A binder at this site has to hold a set of β-strands that offer bare backbone hydrogen-bonding groups and a mix of hydrophobic and charged side chains. The target is a FecR protein domain-containing protein from Betaproteobacteria, possibly just one domain of it. All structures here are computed, so every binding effect is a prediction rather than a measurement.

Target sequence: MKIISRWFFIALLPIASAFAESSETVGHIQTLQGQAFIQRAGTTLPAAIGAELRKSDQIRTGKPAAVGIVLTDDTTISLGSNSELSLSDYAFEPKQSKFALSLKMIKGTFSYITGQIVKLSPDSARIQTPDATIAVRGTKLLVEIKD

Starting minibinder, 79 residues: EEEEPTPEQEITNITKVKRKEPPDGIHEVIEIEANDPEYPRLKLIFVYYKEDGKKVVEVNLLNLDTGRETIFIFIYENQ

Predicted structure:
């Protein structure tokens, strides 16, 4: 009536989340204050400094919160409180001339500092908001979505 | 009436805006495209200023149907 075999399932889950499938990694969380979460394929993971990000991940922040993200091309994105960001598309393979950066800013506040994708292939970068999509050029962009 | 007290410039009912900012040998292009081509009730207000010596273009985008406001602040580093 006791005990205890189901214990094995739980031990495997943490190991899987620690696996960096390096070929699919597009960046990582560099700074974190407050609560934030990564939504990946219907699963919610708590955010942590050093957590690796994948294409199609969604990052959400609570209130108060702040998250700093660095992508492999040195693009830097910060999320403030009550923010949601989707990494809709990403490719940075300069030797094969493959560049793509598509961000979906769903709500909240963001800062964006350009990386190598925008410098090498500016037409490959887009930021989508609820009402409009912008091309990214220049050094830095701040976005606030008041909903 | 001829006075333009502000660098504000207002554009409505558009599906795509291309704007070069700032001038002087650096050609920055600001491209904003409505997500719904059948839904052009967007209002954009451009405000130009300097902050800490950097040229700034602030774009206030208002969805006239829903009232949602989106603010973009483009900051250009000088060299």
């Amino acid at each position: 009536m006791k005990i205890i075999s189901r214990w094995f399932f739980i031990a495997l889950l943490p190991i899987a989340s620690a696996f960096a499938e390096s070929s699919e990694t597009v960046g990582h969380i560099q700074t974190l204050q407050g609560q934030a979460f990564i939504q990946r394929a219907g699963t919610t993971l708590p955010a942590a400094i050093g957590a690796e990000l994948r294409k199609s991940d969604q990052i959400r922040t609570g209130k108060p919160a702040a998250v700093g993200i660095v992508l492999t091309d040195d693009t830097t994105i910060s999320l403030g409180s009550n923010s949601e960001l989707s990494l809709s598309d990403y490719a940075f393979e300069p030797k094969q001339s493959k560049f793509a950066l598509s961000l979906k800013m769903i709500k909240g506040t963001f800062s964006y500092i350009t990386g190598q994708i925008v410098k090498l292939s500016p037409d490959s970068a887009r930021i989508q908001t609820p009402d409009a999509t912008i091309a990214v050029r220049g050094t830095k962009l701040l976005v606030e979505i008041k909903d | 009436e001829e006075e333009e007290p502000t660098p504000e410039q207002e554009i409505t009912n558009i599906t795509k805006v291309k704007r070069k900012e700032p001038p002087d040998g650096i050609h920055e292009v600001i491209e904003i495209e409505a997500n719904d081509p059948e839904y052009p009730r967007l209002k954009l207000i451009f405000v130009y200023y300097k902050e800490d010596g950097k040229k700034v273009v602030e774009v206030n985008l208002l969805n006239l149907d829903t009232g949602r406001e989106t603010i973009f602040i483009f900051i250009y580093e000088n060299q």

At the start, the binder's fifth strand pairs with the target's backbone from Lys140 to Lys146, and its second strand pairs with target Asp131 to Ala135. Each mutant is made from the best design so far, and its swaps carry forward only where stated.

## Mutant 1: Glu31 to Gln, Phe74 to Asn

Binder Glu31 shares a backbone hydrogen bond with target Ala135, while Phe74 rests against target Ile134 and Leu141. This double mutant is predicted to bind less tightly than the start. Gln31 has no steady contact, Asn74 only grazes target Lys140 and Leu141, and the second strand loosens. Losing hydrophobic cover probably matters, though neither swap is tested alone.

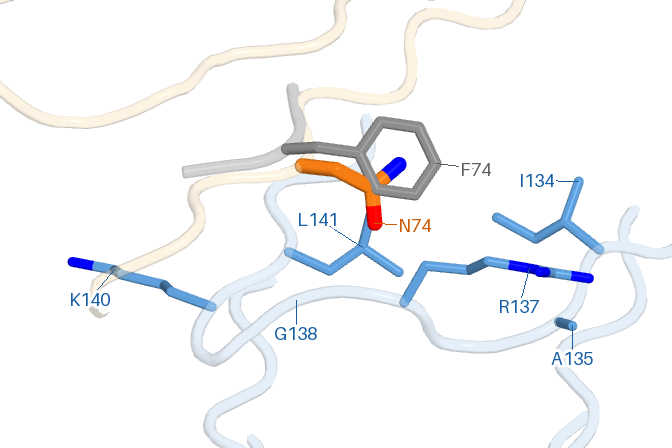
Phe74 to Asn near target Ile134 and Leu141, with the old side chain gray, the new one orange and target residues blue. Throughout, dashed lines are the polar contacts of just the one model drawn; some don't hold up in repeat predictions, and the text doesn't count them.

## Mutant 2: Glu33 to Leu

Glu33, on the binder's second strand, makes a backbone hydrogen bond with target Thr133. With leucine in its place, predicted affinity holds steady. The bond persists, and the side chain appears to contribute little.

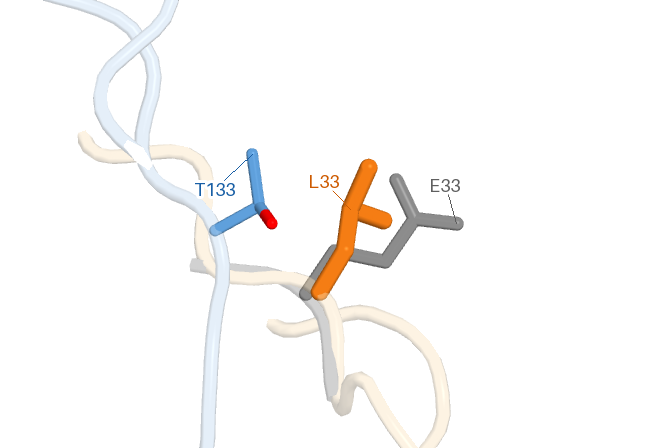
Glu33 to Leu beside target Thr133.

## Mutant 3: Ile71 to Phe, Phe72 to Arg

On the binder's fifth strand, Ile71 pairs with the backbone of target Glu144, and Phe72 lies against target Thr129, Ile134 and Val143. The computed effect on binding is strongly unfavorable. No reliable bound structure emerges. Burying arginine's charge in a largely nonpolar patch would be costly, but the other swap may share the blame.

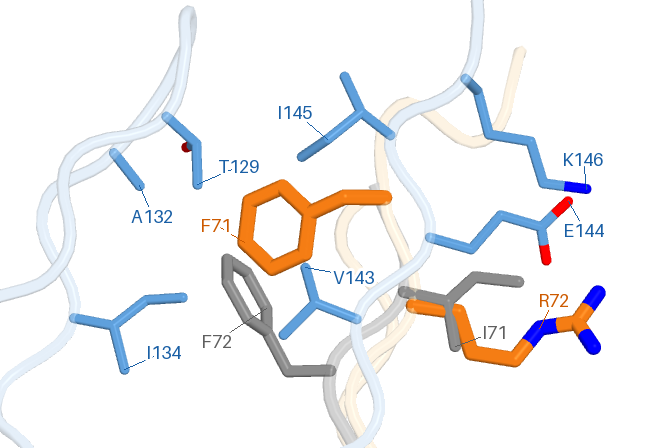
Ile71 to Phe and Phe72 to Arg near target Thr129, Ile134, Val143 and Glu144.

## Mutant 4: Asn63 to Arg, Phe74 to Asn

Asn63, on the binder's fourth strand, hydrogen-bonds to target Asp131, and Phe74 covers target Ile134 and Leu141. The pair amounts to a predicted loss for binding. Arg63 gains a salt bridge to Asp131, but Asn74 hardly reaches the target, and binder Glu31 and Ile32 lose contacts. Both mutants containing Asn74 fare worse, which suggests that a small amide cannot replace the ring.

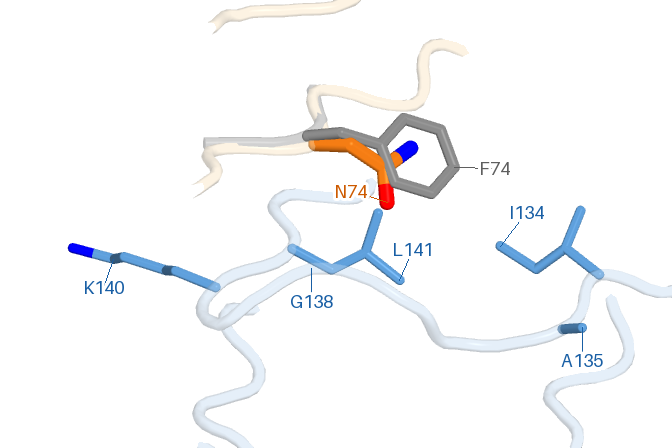
Phe74 to Asn with target Ile134, Lys140 and Leu141.

## Mutant 5: Asp24 to Pro, Pro40 to Gly

Binder Asp24 sits in a loop and Pro40 in the third strand, neither in steady contact with the target. This mutant is predicted to bind more tightly than the start, and both swaps carry forward.

The new residues make no steady contact either, but the pose shifts. Binder Glu31 and Ile32 let go of target Ala135 and Ile134, while Glu8 and Glu10, in the binder's N-terminal loop, form backbone bonds with target Ala135 and Thr133. Binder Tyr39 also settles against target Pro130. Proline restricts a backbone and glycine frees it, so the swaps may act through the binder's shape, in unknown shares.

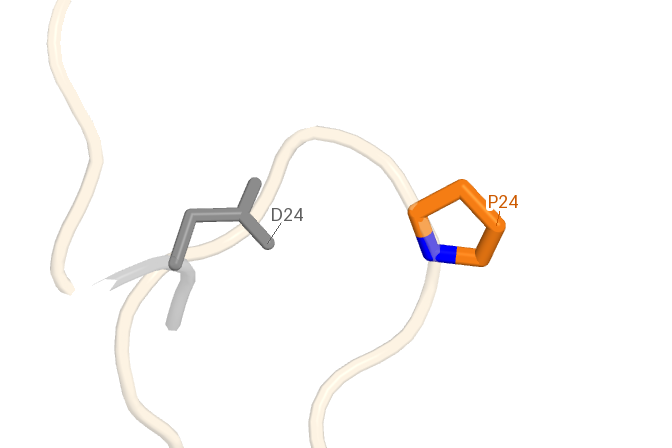
Asp24 to Pro, with the old binder laid onto the new pose and no target residue near enough to draw.

## Mutant 6: Ile73 to Trp

Binder Ile73 touches target Leu142 and pairs with its backbone. The swap leaves modelled affinity about level with the best design so far. Trp73 keeps both interactions and reaches target Glu144, while binder Ile75 gains contact with Leu142 but loses a backbone bond to target Thr139. These changes may cancel.

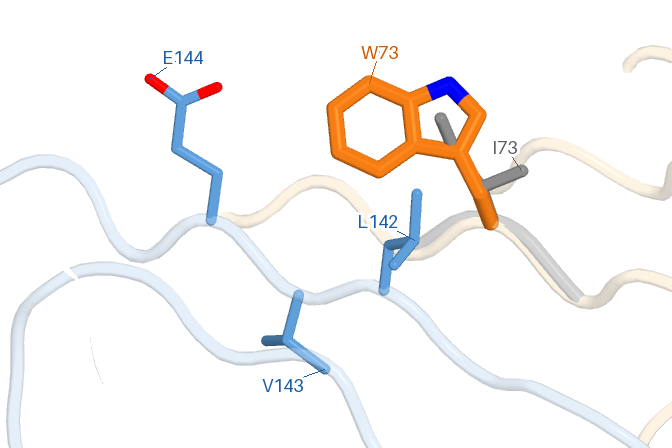
Ile73 to Trp beside target Leu142, Val143 and Glu144.

## Mutant 7: Thr70 to Lys, Ile71 to Tyr

Binder Thr70 leans on target Ile145, and Ile71 meets target Lys146 and the backbone of Glu144. The expected effect on binding is very unfavorable. The pose is too uncertain for contacts to explain it. Both mutants with an aromatic ring at position 71 fare badly, hinting that strand-friendly isoleucine matters, though each carries a second swap.

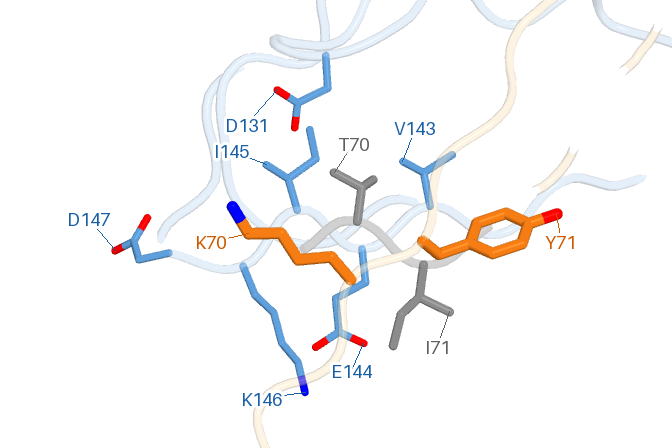
Thr70 to Lys and Ile71 to Tyr near target Glu144, Ile145 and Lys146.

## Mutant 8: Gln9 to Phe

Gln9, in the binder's N-terminal loop, only brushes target Thr133 and Ile134. The swap counts as a predicted gain for binding and carries forward. Phe9 sits against target Ala132 and Ile134. Its ring likely buries nonpolar surface that glutamine leaves open, between two binder residues already held by backbone bonds.

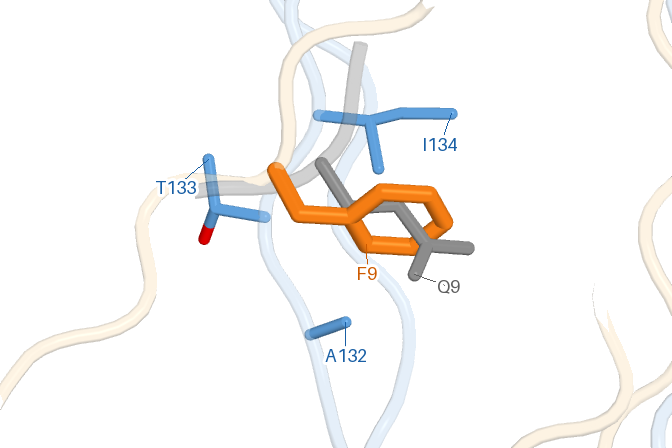
Gln9 to Phe beside target Ala132, Thr133 and Ile134.

## Mutant 9: Glu10 to Val

Binder Glu10 forms a salt bridge with target Arg126 and a backbone bond with Thr133. The valine mutant is expected to bind about as tightly as the best design so far. Val10 still holds Thr133, but the bridge disappears, as does one between binder Arg68 and target Asp147. Both seem dispensable, perhaps because water competes for the charges.

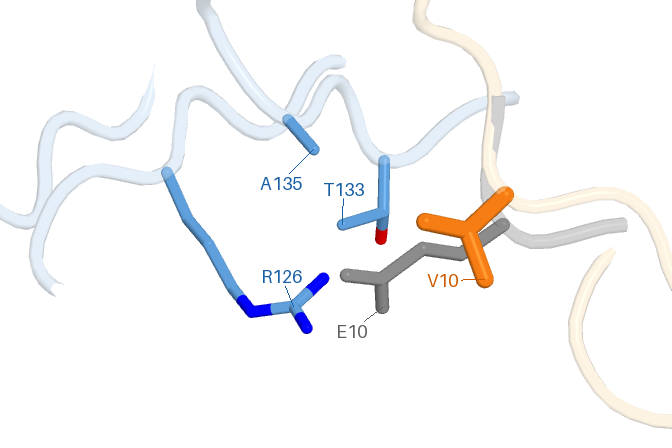
Glu10 to Val near target Arg126 and Thr133.

## Mutant 10: Phe9 to His, Tyr39 to Ile

Binder Phe9 covers target Ala132 and Ile134, while Tyr39 lies over target Pro130 to Ala132 and hydrogen-bonds to Gln128 and Thr133. With both swapped, predicted affinity falls sharply. His9 just skims Thr133, Ile39 touches only Asp131, and binder Glu10 loses its bonds to target Arg126 and Thr133. The original rings probably help seat this side of the interface, but their contributions cannot be separated.

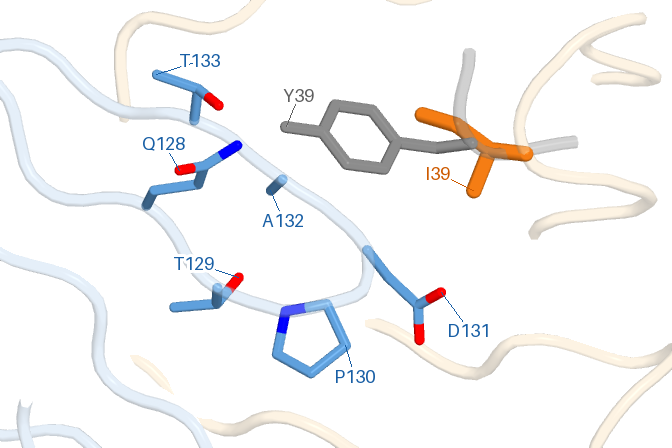
Tyr39 to Ile beside target Gln128 through Thr133.

## Mutant 11: Asn63 to Thr

Binder Asn63 touches target Asp131 and hydrogen-bonds to it. The modelled effect of threonine on binding is strongly unfavorable. Thr63 makes the same kinds of contact, so the contacts do not explain the drop.

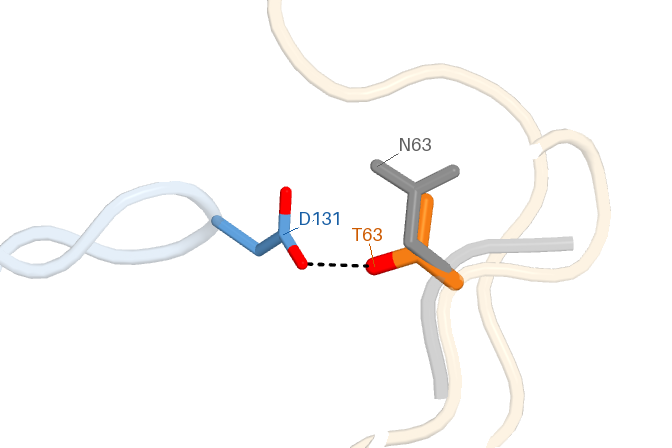
Asn63 to Thr beside target Asp131.

## Mutant 12: Glu69 to Trp

Binder Glu69 lies alongside target Lys146 and pairs with its backbone. Tryptophan comes out as a large predicted loss for binding. Those local contacts survive, yet binder Glu8 loses its bond to target Ala135, and Phe9 leaves target Ala132 and Ile134. Added bulk, or the missing negative charge beside the lysine, may disturb how the binder sits.

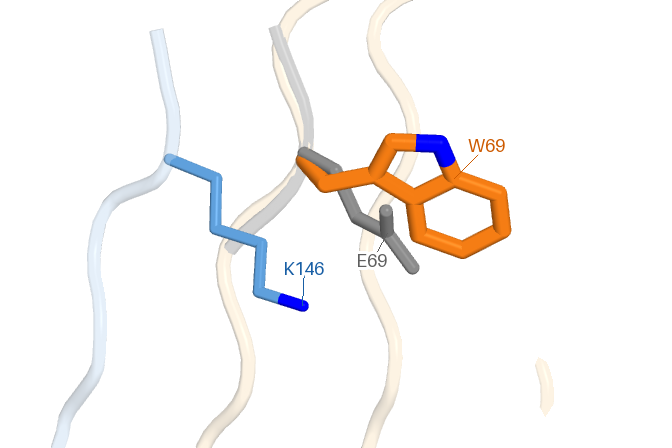
Glu69 to Trp beside target Lys146.

## Mutant 13: Tyr76 to His

Tyr76 ends the binder's fifth strand, resting on target Gly138. Taken alone, this swap is predicted to give weaker binding than the best design so far. His76 scarcely meets target Gly138 and Thr139, and binder Glu8 and Phe9 again lose contacts. The larger ring may be better at covering the backbone that glycine leaves exposed.

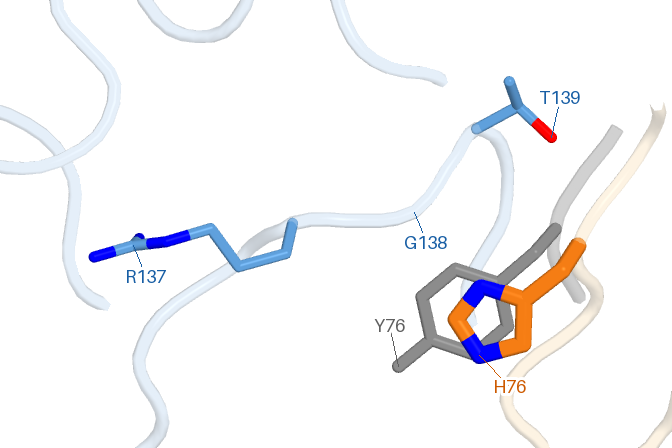
Tyr76 to His near target Arg137, Gly138 and Thr139.

## Mutant 14: Phe9 to Gln, Tyr39 to His

Binder Phe9 contacts target Ala132 and Ile134, and Tyr39 spans the target's turn around Pro130. These swaps lower the computed affinity. Gln9 makes only glancing contact, and His39 keeps target Asp131 and Ala132 but loses Pro130 and the hydrogen bonds to Gln128 and Thr133. Undoing the gain of mutant 8 could be enough to explain this, so the cost of His39 is uncertain.

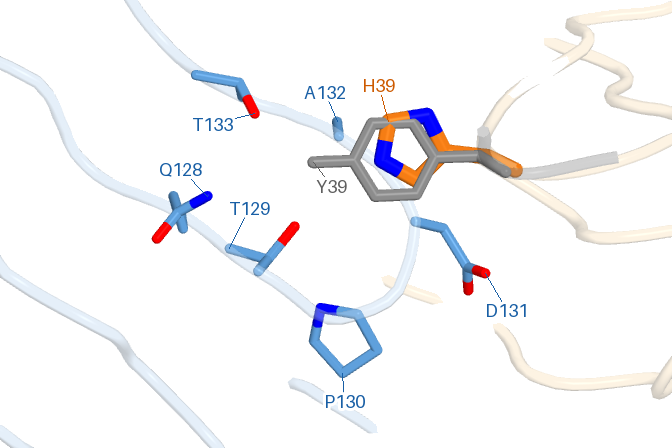
Tyr39 to His beside target Gln128 through Thr133.

## Mutant 15: Phe72 to Tyr

Binder Phe72 nestles among target Thr129, Ile134, Leu141 and Val143. The predicted effect on binding is about neutral. Tyr72 adds a hydrogen bond to Thr129 and gives up contact with Leu141, apparently an even trade that keeps the ring in its patch.

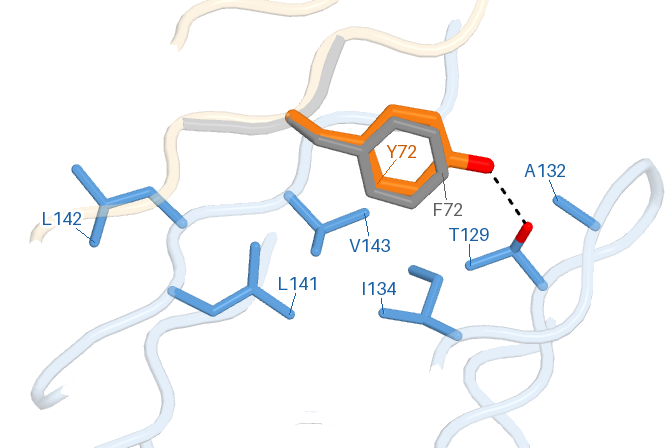
Phe72 to Tyr among target Thr129, Ile134, Leu141 and Val143.

## Mutant 16: Glu4 to Phe

Glu4, near the binder's N-terminus, has no steady target contact. The swap is a modelled gain for binding and is kept. Phe4 finds no lasting partner either, and binder Arg68 loses its salt bridge to target Asp147, so the contacts leave the gain unexplained.

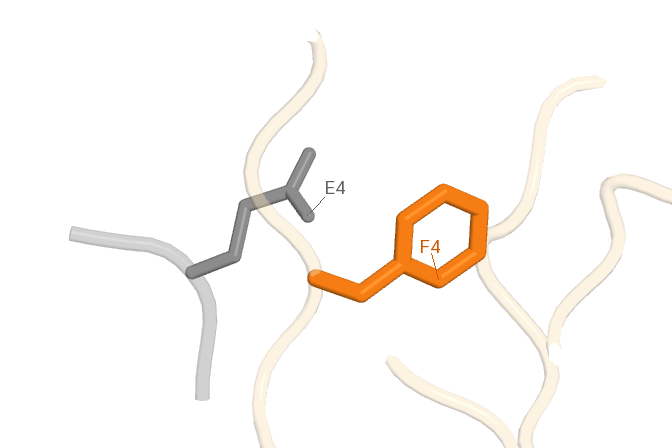
Glu4 to Phe, with the old binder laid onto the new pose and no target residue near enough to draw.

## The best design and what the target favors

The best design overall is mutant 16, combining Glu4 to Phe, Gln9 to Phe, Asp24 to Pro and Pro40 to Gly. It is predicted to bind far better than the start, with a confidently modelled interface.

Final sequence: EEEFPTPEFEITNITKVKRKEPPPGIHEVIEIEANDPEYGRLKLIFVYYKEDGKKVVEVNLLNLDTGRETIFIFIYENQ

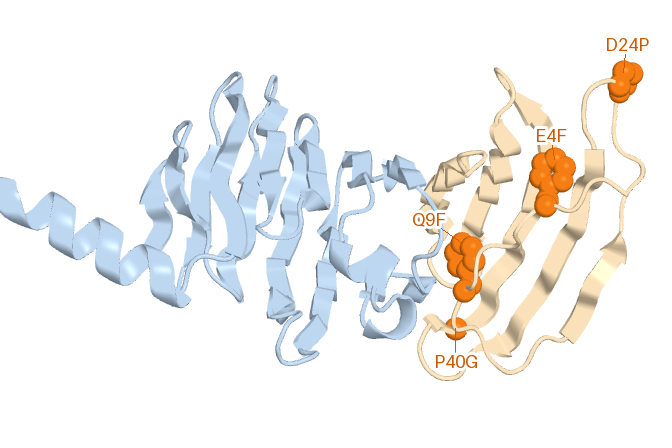
The final complex, with the target pale blue, the binder pale orange and side chains that differ from the start as orange spheres.

The predictions favor a binder that pairs with two stretches of target backbone: binder positions 69, 71, 73 and 75 along Thr139 to Lys146, and positions 8 and 10 along Ala135 and Thr133. They favor aromatic rings at binder positions 9, 72 and 74 around target Ile134, with either phenylalanine or tyrosine at 72. Binder Tyr39, Asn63 and Arg68 surround target Asp131, Glu69 suits target Lys146, and Tyr76 covers target Gly138. Binder Phe4 and the Pro24 and Gly40 pair are worth keeping despite having no steady contact.

Binder positions 10 and 73 tolerate the swaps tried, as does 33 in the starting pose, and an extra contact does not by itself improve predicted binding. The predictions argue against threonine at 63, tryptophan at 69, histidine at 76 and glutamine at 9. Less certainly, because the swaps come in pairs, they also disfavor positive charge at 70 or 72, aromatic rings at 71, and smaller side chains in place of the rings at 39 and 74.